Biochemist: The target is phosphoserine phosphatase from Clostridium sp. BL8.

Its sequence: MKCIVITVGPKQVAKVVCDIWGFDDYYGSDYEVVHEEFTGTIVNYIGAEEKIQCLKDYCEKNVINPEECVAVGDGSTDIPMFRYCGKSIAINSSSKVRENAMYAVDTEDLRDILKYIT

The starting design, a 68-residue minibinder: PPIRAVVFSFDNFVYRPLPPEIREKLRNIEKSPVSKIEEILKEIRDYIHEKVFGELLKELKGKEDIEV

The two are predicted to dock like this:
Amino acid sequence: MKCIVITVGPKQVAKVVCDIWGFDDYYGSDYEVVHEEFTGTIVNYIGAEEKIQCLKDYCEKNVINPEECVAVGDGSTDIPMFRYCGKSIAINSSSKVRENAMYAVDTEDLRDILKYIT
Amino acid sequence: PPIRAVVFSFDNFVYRPLPPEIREKLRNIEKSPVSKIEEILKEIRDYIHEKVFGELLKELKGKEDIEV
């Protein structure tokens, strides 16, 4: 099964997360970099609508249906993915966010979500 | 249907709780030199690996070695 990471933050951060923890792919906002420093300018932003578009593009490329996907998140920018995927898991989230997910989990050990995936 | 993909939102390690020191490093990561991002994430890796991603990804991906 494929595991991907998506962030509203810098894609440079997402890439390092992917390399360290072994995600299969990553998406993140394009932050401008000059002389190895972030300038504070965001060239291409990944918000709620962009997150779901990244996921749709990944699924199309890999021939994966929405019903075969699980979205895991804790924020309002994750709600479009929660509605798109066949399963969704809100982690340690507000009542507004959790009411938009199929499952809500409050935990310090993310392995608690395995029973909803496997 | 069988699950083929899991997408994780990774916006600021909001999979609580994190010690205040770690949360501050992650909150300020976009103010850090780009060359320091890997060093920062490796510094906190053991705390996050066992509780957030590392063991979870091993189970989802079939227990392959995912450390670099």

Where does the binder sit?

Structural biologist: Its strand pairs with two target strands, around I4 and V70, while its third helix covers a hydrophobic surface that includes target V16, W21, F23 and L114. All structures here are predicted, and each outcome comes from comparing computed interfaces, not from measurement. We judge each variant against the parent, the best design so far.

Biochemist: Would R16Q/K51E compromise the binder's hold?

Structural biologist: Unlikely; the predicted hold stays about the same. The binder gives up hydrogen bonds to the backbone of target N92 and L110, but its E55 gains a salt bridge with target R111, which may compensate. The parent stays.

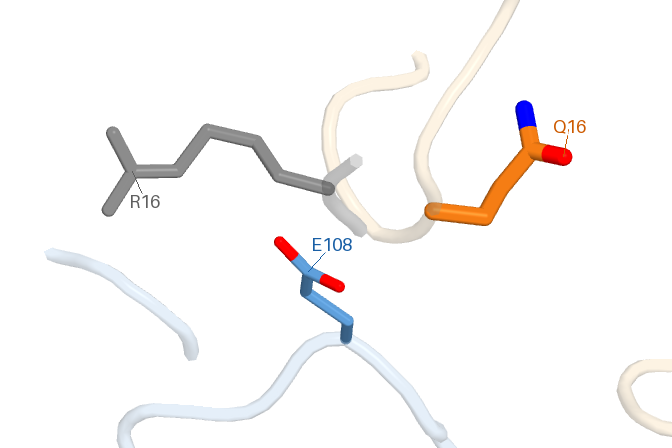
R16Q near target E108, with the old binder overlaid on the new pose: old side chain gray, new one orange, target blue. The close-ups each come from a single predicted structure, whose polar contacts are dashed; the text goes by what most predictions agree on, which may be fewer bonds.

Biochemist: How do you rate A5D/F8Y/L56I?

Structural biologist: Very harmful, by prediction, with no reliable pose to inspect. In the parent, strand residue A5 touches target I64, and F8 lies against target C3, F23 and V72. Polar groups may suit these greasy surroundings poorly, though no single change can be blamed.

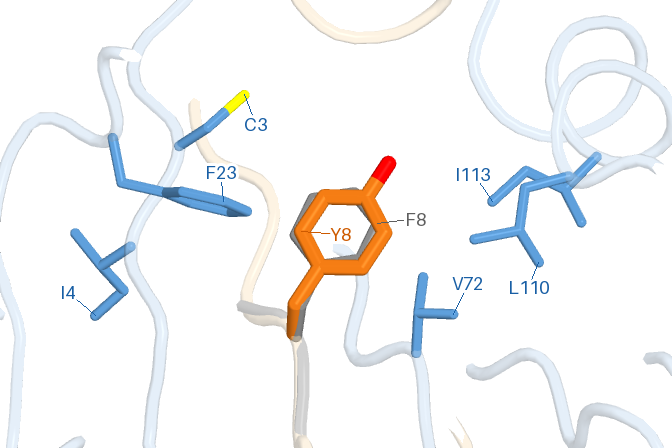
F8Y among target C3, F23 and V72.

Biochemist: Can D11W out-bind the parent?

Structural biologist: No, it is predicted to tie, and is set aside. Binder loop residue D11 hydrogen-bonds to target T7 and T77 and pairs with target K51, but sits near the negative target D78. Tryptophan trades all this for contact with target V13, so gains and losses may cancel.

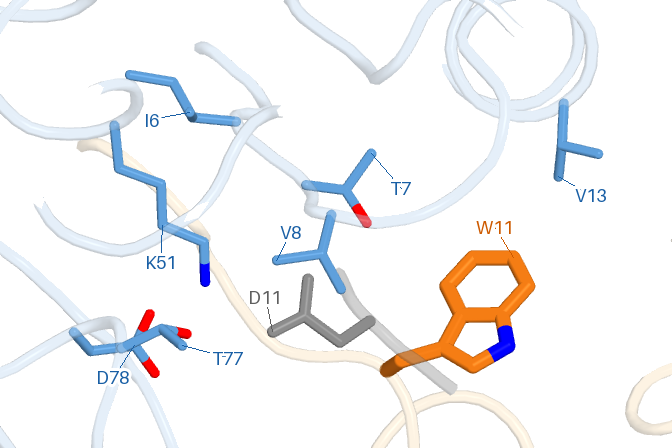
D11W with target T7, V13, K51 and D78.

Biochemist: Does F8E/D11P make the binder stick better?

Structural biologist: No, predicted binding is worse, and the pose is uncertain. Glutamate would put a charge beside hydrophobic target F23 and V72, while proline cannot supply the side-chain bonds of binder D11. Either could hurt.

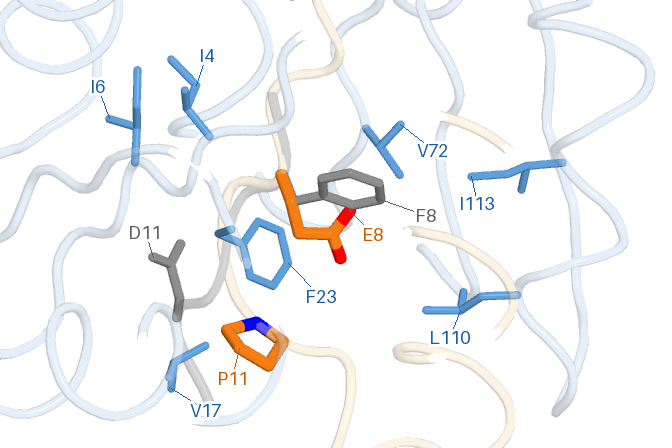
F8E/D11P with target I6, V17, F23 and V72.

Biochemist: Would L56I/E59H loosen the hold?

Structural biologist: Probably not; the modelled hold is similar, and the parent remains. Both third-helix positions still touch target L114, although position 56 loses target I113. That tolerance suggests the earlier trouble with A5D/F8Y/L56I lies in the strand.

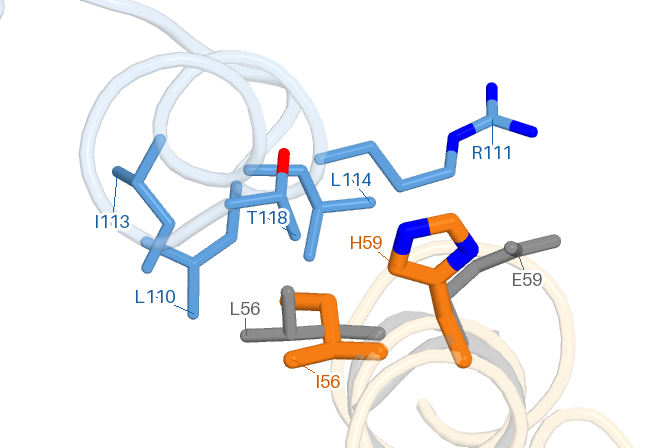
L56I/E59H beside target L110, R111, I113 and L114.

Biochemist: Rate P2R/F8L/K63M for binding.

Structural biologist: Beneficial, the predictions say, and it becomes the parent. Binder L8 keeps the backbone bonds to target I4 and I6 and the contacts with target F23 and V72, but leaves C3. Binder R2 only grazes target E68, M63 has no stable partner, and binder K51 gains a salt bridge with target D109. Leucine may fit more comfortably, but its effect is not isolated.

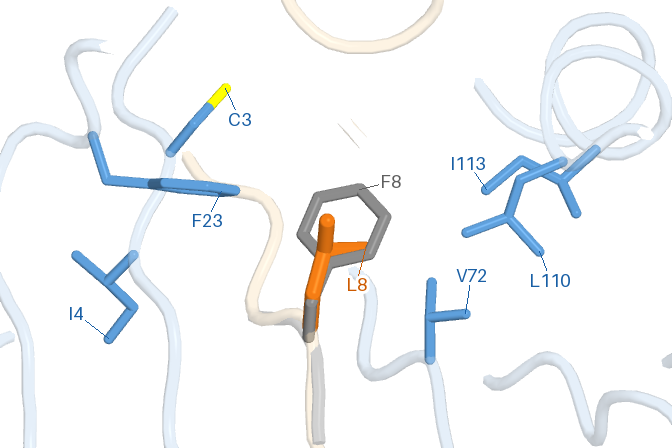
F8L among target C3, I4, F23 and V72.

Biochemist: Can I29L/E30P out-bind this parent?

Structural biologist: Yes, it is predicted to, and both changes carry forward. Binder position 29, in the second helix, still touches target V13, and loop position 30 still touches target P10. The contacts don't explain the gain; proline might stiffen the loop.

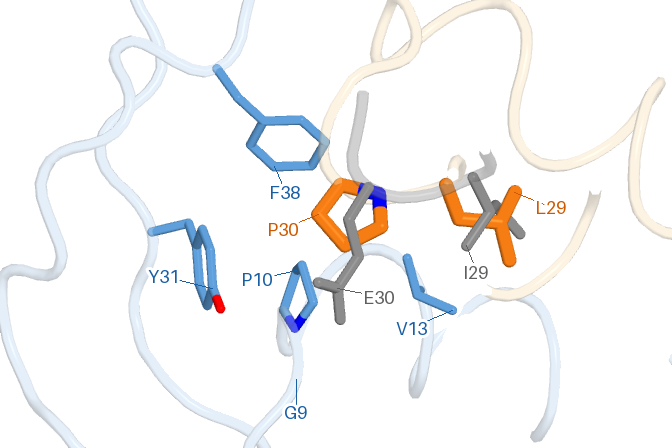
I29L/E30P near target P10, V13 and Y31.

Biochemist: Does V6A/N12G/R16A improve sticking?

Structural biologist: No, computed binding worsens. Binder A6 keeps its strand pairing but loses valine's contacts with target M1 and I117. In the first helix, G12 loses a backbone hydrogen bond and packing with target D74, while position 16 hardly engages either way. The lost packing is a plausible cause.

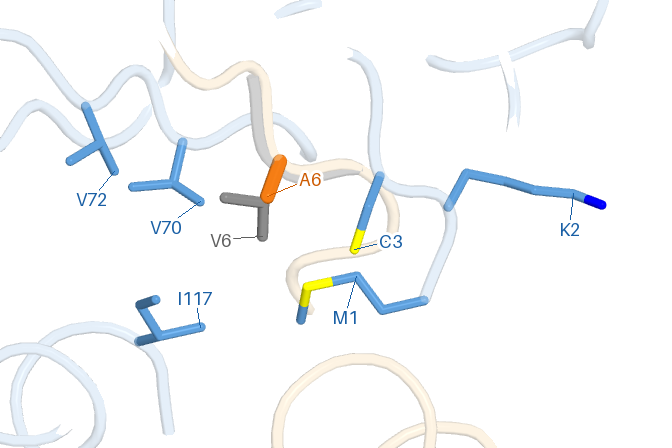
V6A near target M1, V70 and I117.

Biochemist: Would P30L/E55Q/L57R compromise the hold?

Structural biologist: Yes, severely, in the prediction. Binder L30 adds contacts and Q55 stays against target R111. In the third helix, L57 lies on target C3, W21 and F23; arginine loses W21 and bonds to the backbone of target G22. A charge in that hydrophobic patch is my main suspect.

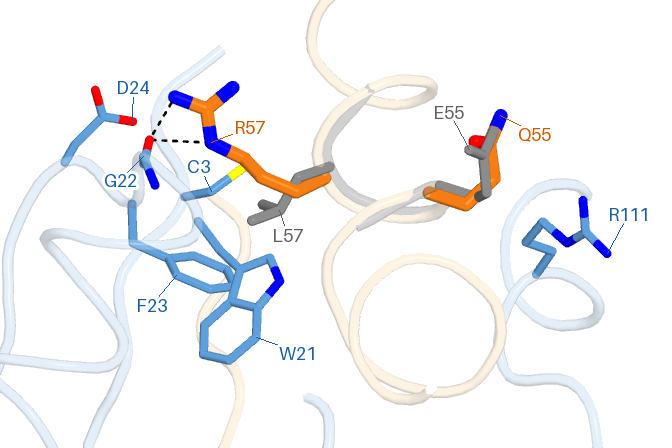
E55Q/L57R with target W21, G22, F23 and R111.

Biochemist: What is your rating of R2Q/E64F?

Structural biologist: Strongly harmful to predicted binding. Binder position 2 remains marginal. In the third helix, F64 reaches target I117 and T118 but forfeits glutamate's hydrogen bond to the backbone of target M1, and binder K51 loses target D109. The added packing may not repay those losses.

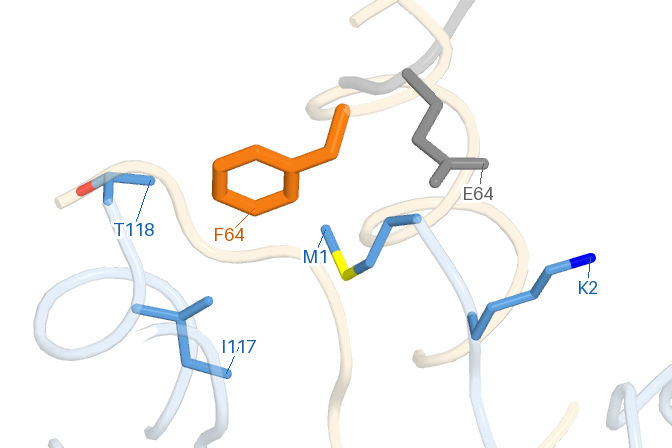
E64F beside target M1, I117 and T118.

Biochemist: Can A5S/V7A bind more tightly than the parent?

Structural biologist: No, it is expected to fall short. Binder V7 touches target I4, I6, L55, A71 and M81, and alanine keeps only I4. Binder S5 swaps contact with target I64 for a hydrogen bond to the backbone of target K2. Strand pairing survives, which suggests that side-chain filling matters too.

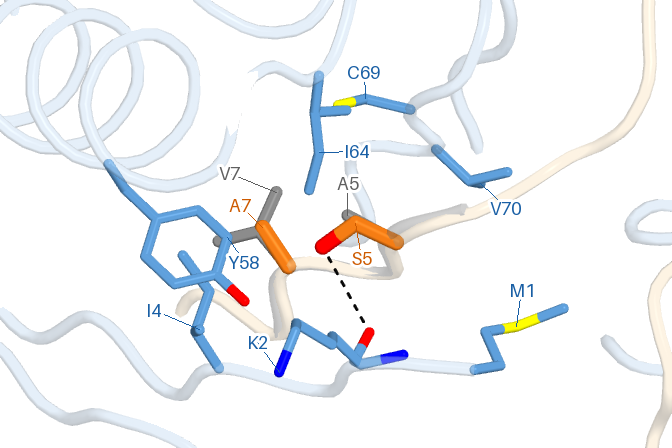
A5S/V7A with target K2, I4 and I64.

Biochemist: Does I48L/I66V make it stick better?

Structural biologist: Yes, predicted binding improves, making this the parent. Third-helix position 48 still rests on target W21, and loop position 66 has no lasting contact. Elsewhere, binder Y15, P17 and P33 pick up target L110, N92 and E37, respectively, so the benefit may be indirect.

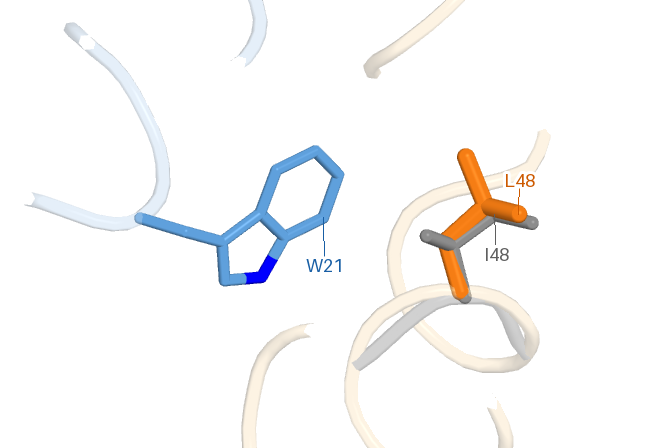
I48L against target W21.

Biochemist: Would I3D/F13Y/F53M weaken the hold?

Structural biologist: Yes, the modelled hold is far weaker. Binder loop residue D3 loses target M1 and V70; Y13, in the first helix, loses target V5, T7 and A14; and M53, in the third, loses target V17. Each sheds hydrophobic contact, so all could contribute.

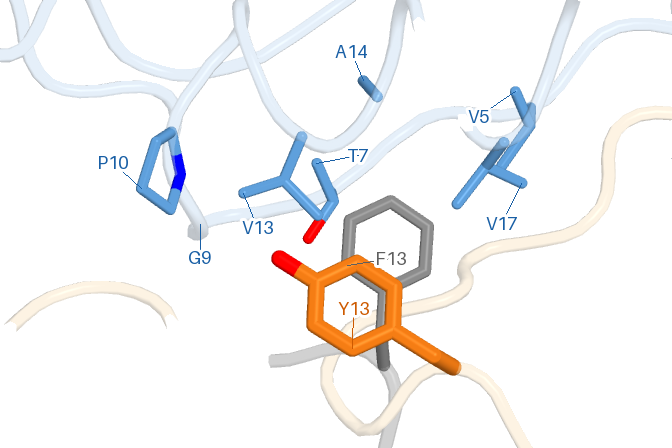
F13Y among target V5, T7, V13, A14 and V17.

Biochemist: How would you rate D11P/F53L?

Structural biologist: Very harmful, as computed. Proline removes binder D11's salt bridge with target K51 and its backbone bonds to target V8 and G9, while binder L53 no longer reaches target V17. Since D11W ties in an earlier parent, proline's constrained backbone or the lost ring at 53 may matter more than charge.

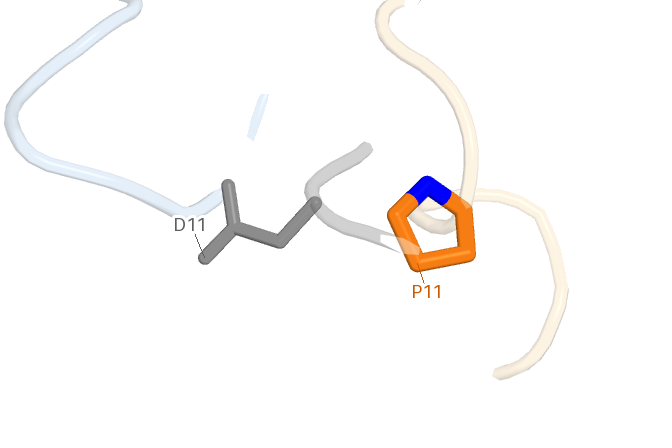
D11P, with the old binder overlaid on the new pose.

Biochemist: Can L29R out-bind the parent?

Structural biologist: No, its predicted binding falls far short. Binder L29 rests on target V13, whereas arginine finds no steady partner, and binder F10 and F13 lose contacts too. With both isoleucine and leucine reaching V13, this position appears to prefer a hydrophobic side chain.

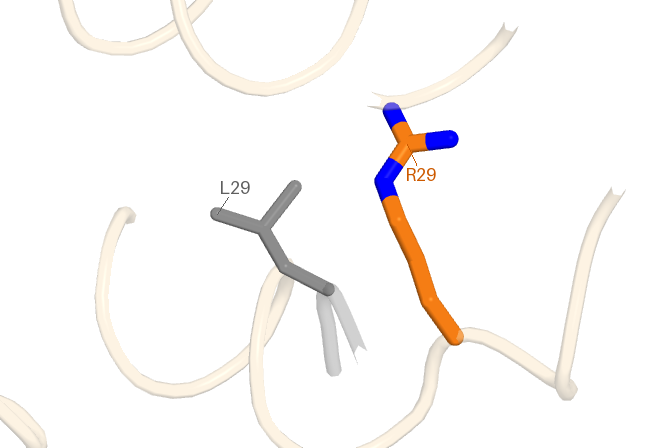
L29R, with the old binder overlaid on the new pose.

Biochemist: Does E55R/E59D help it stick?

Structural biologist: No, modelled binding gets worse, even though binder D59 gains a salt bridge with target R111. Its helix neighbour R55 brings a positive charge against that same arginine, which may be unfavorable, and binder H49 loses its hydrogen bond to target W21.

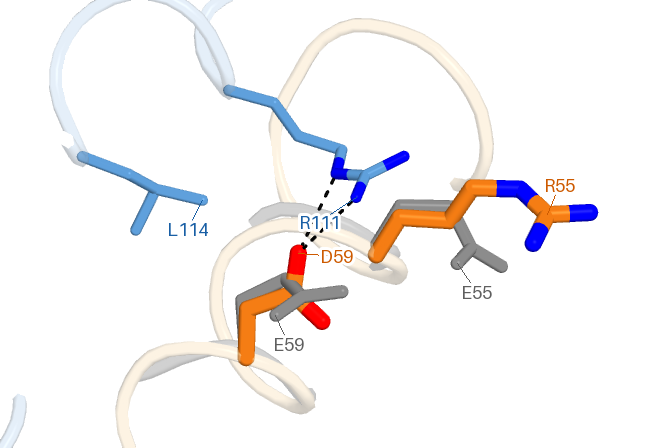
E55R/E59D beside target R111 and L114.

Biochemist: Would L41F compromise the hold?

Structural biologist: Unlikely; the hold is predicted to tighten, and this becomes the parent. From the binder's third helix, leucine touches target V16 and I20, while phenylalanine touches target V13, V16 and V17. The larger ring probably covers this valine-rich helix face better.

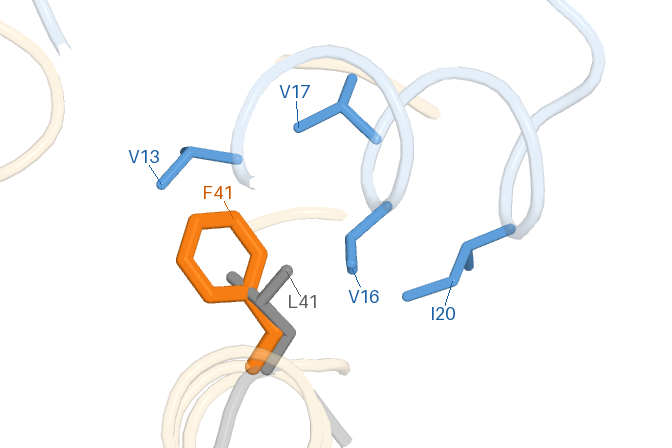
L41F against target V13, V16, V17 and I20.

Biochemist: Rate P33R/I37V.

Structural biologist: Harmful, according to the prediction. Binder loop residue R33 adds a salt bridge with target E37, and binder V37, in the third helix, keeps isoleucine's partners, target Q12, V13, V16 and F38. Those contacts leave the decline unexplained, though valine may fill the space less well.

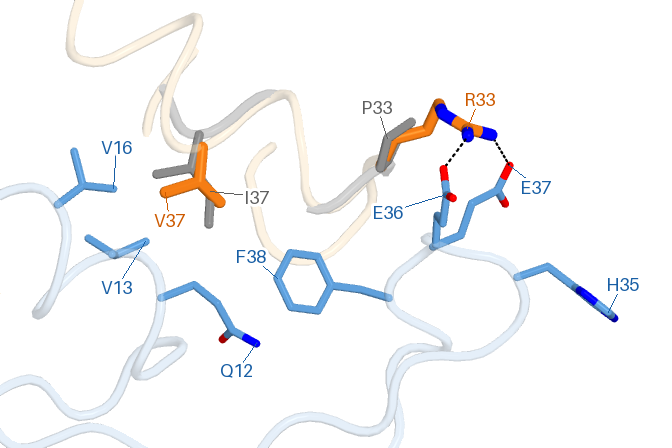
P33R/I37V with target Q12, V16, E37 and F38.

Biochemist: Can K51R/L56P out-bind the parent?

Structural biologist: No, it is predicted to be far weaker, with no dependable pose. In the parent, binder K51 pairs with target D109, and L56 nestles against target L110, I113 and L114. Isoleucine is tolerated at 56, but proline probably disrupts the helix; K51R may also contribute.

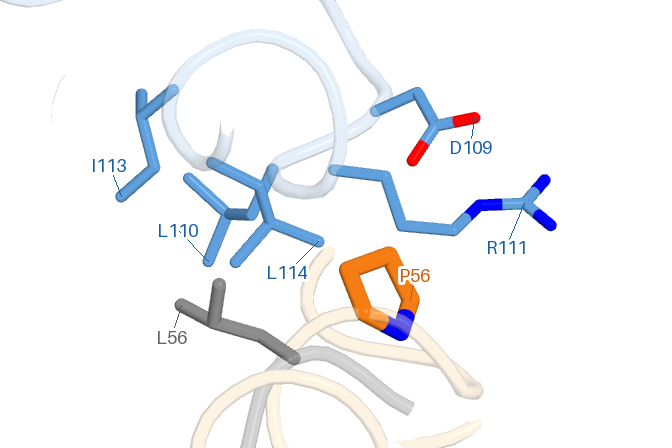
L56P near target L110, I113 and L114.

Biochemist: Which design is best overall?

Structural biologist: The one carrying P2R/F8L/I29L/E30P/L41F/I48L/K63M/I66V. Its interface is confidently modelled, and its predicted binding is far better than the starting design's.

Its sequence: PRIRAVVLSFDNFVYRPLPPEIREKLRNLPKSPVSKIEEIFKEIRDYLHEKVFGELLKELKGMEDVEV

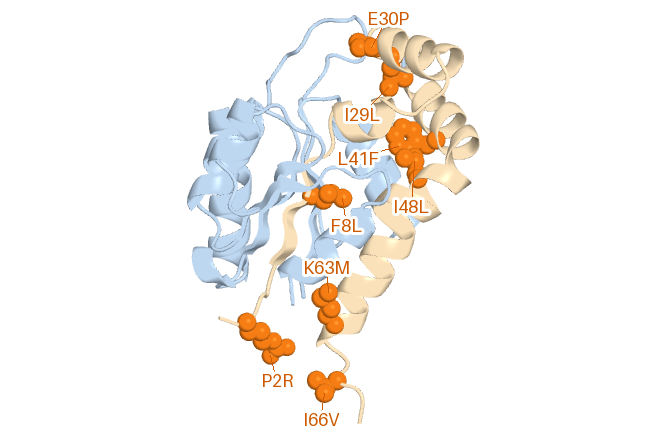
The final complex, with the target pale blue, the binder pale orange and side chains that differ from the start as orange spheres.

Biochemist: What does this target want from a binder?

Structural biologist: The predictions favor a strand paired along both edges and carrying hydrophobic side chains: binder A5, V6, V7 and L8. Just beyond it, binder S9 and D11 meet target K51, although position 11 also tolerates tryptophan.

They also favor hydrophobic cover for the target surface from V13 to F23, through binder I37, F41, L48, F53 and L57, while binder L56 and L60 cover target L114. The clearest evidence, from single changes, supports phenylalanine over leucine at 41 and leucine over arginine at 29, even though L29 has no steady contact in the final complex. Most other preferences are inferred from combined changes.

The predictions argue against charges in those hydrophobic patches, trimming the strand's valines, and proline at 11 or 56, although proline at 30 is carried forward. An extra salt bridge or a larger ring does not guarantee better predicted binding, so weigh each new contact against what it displaces.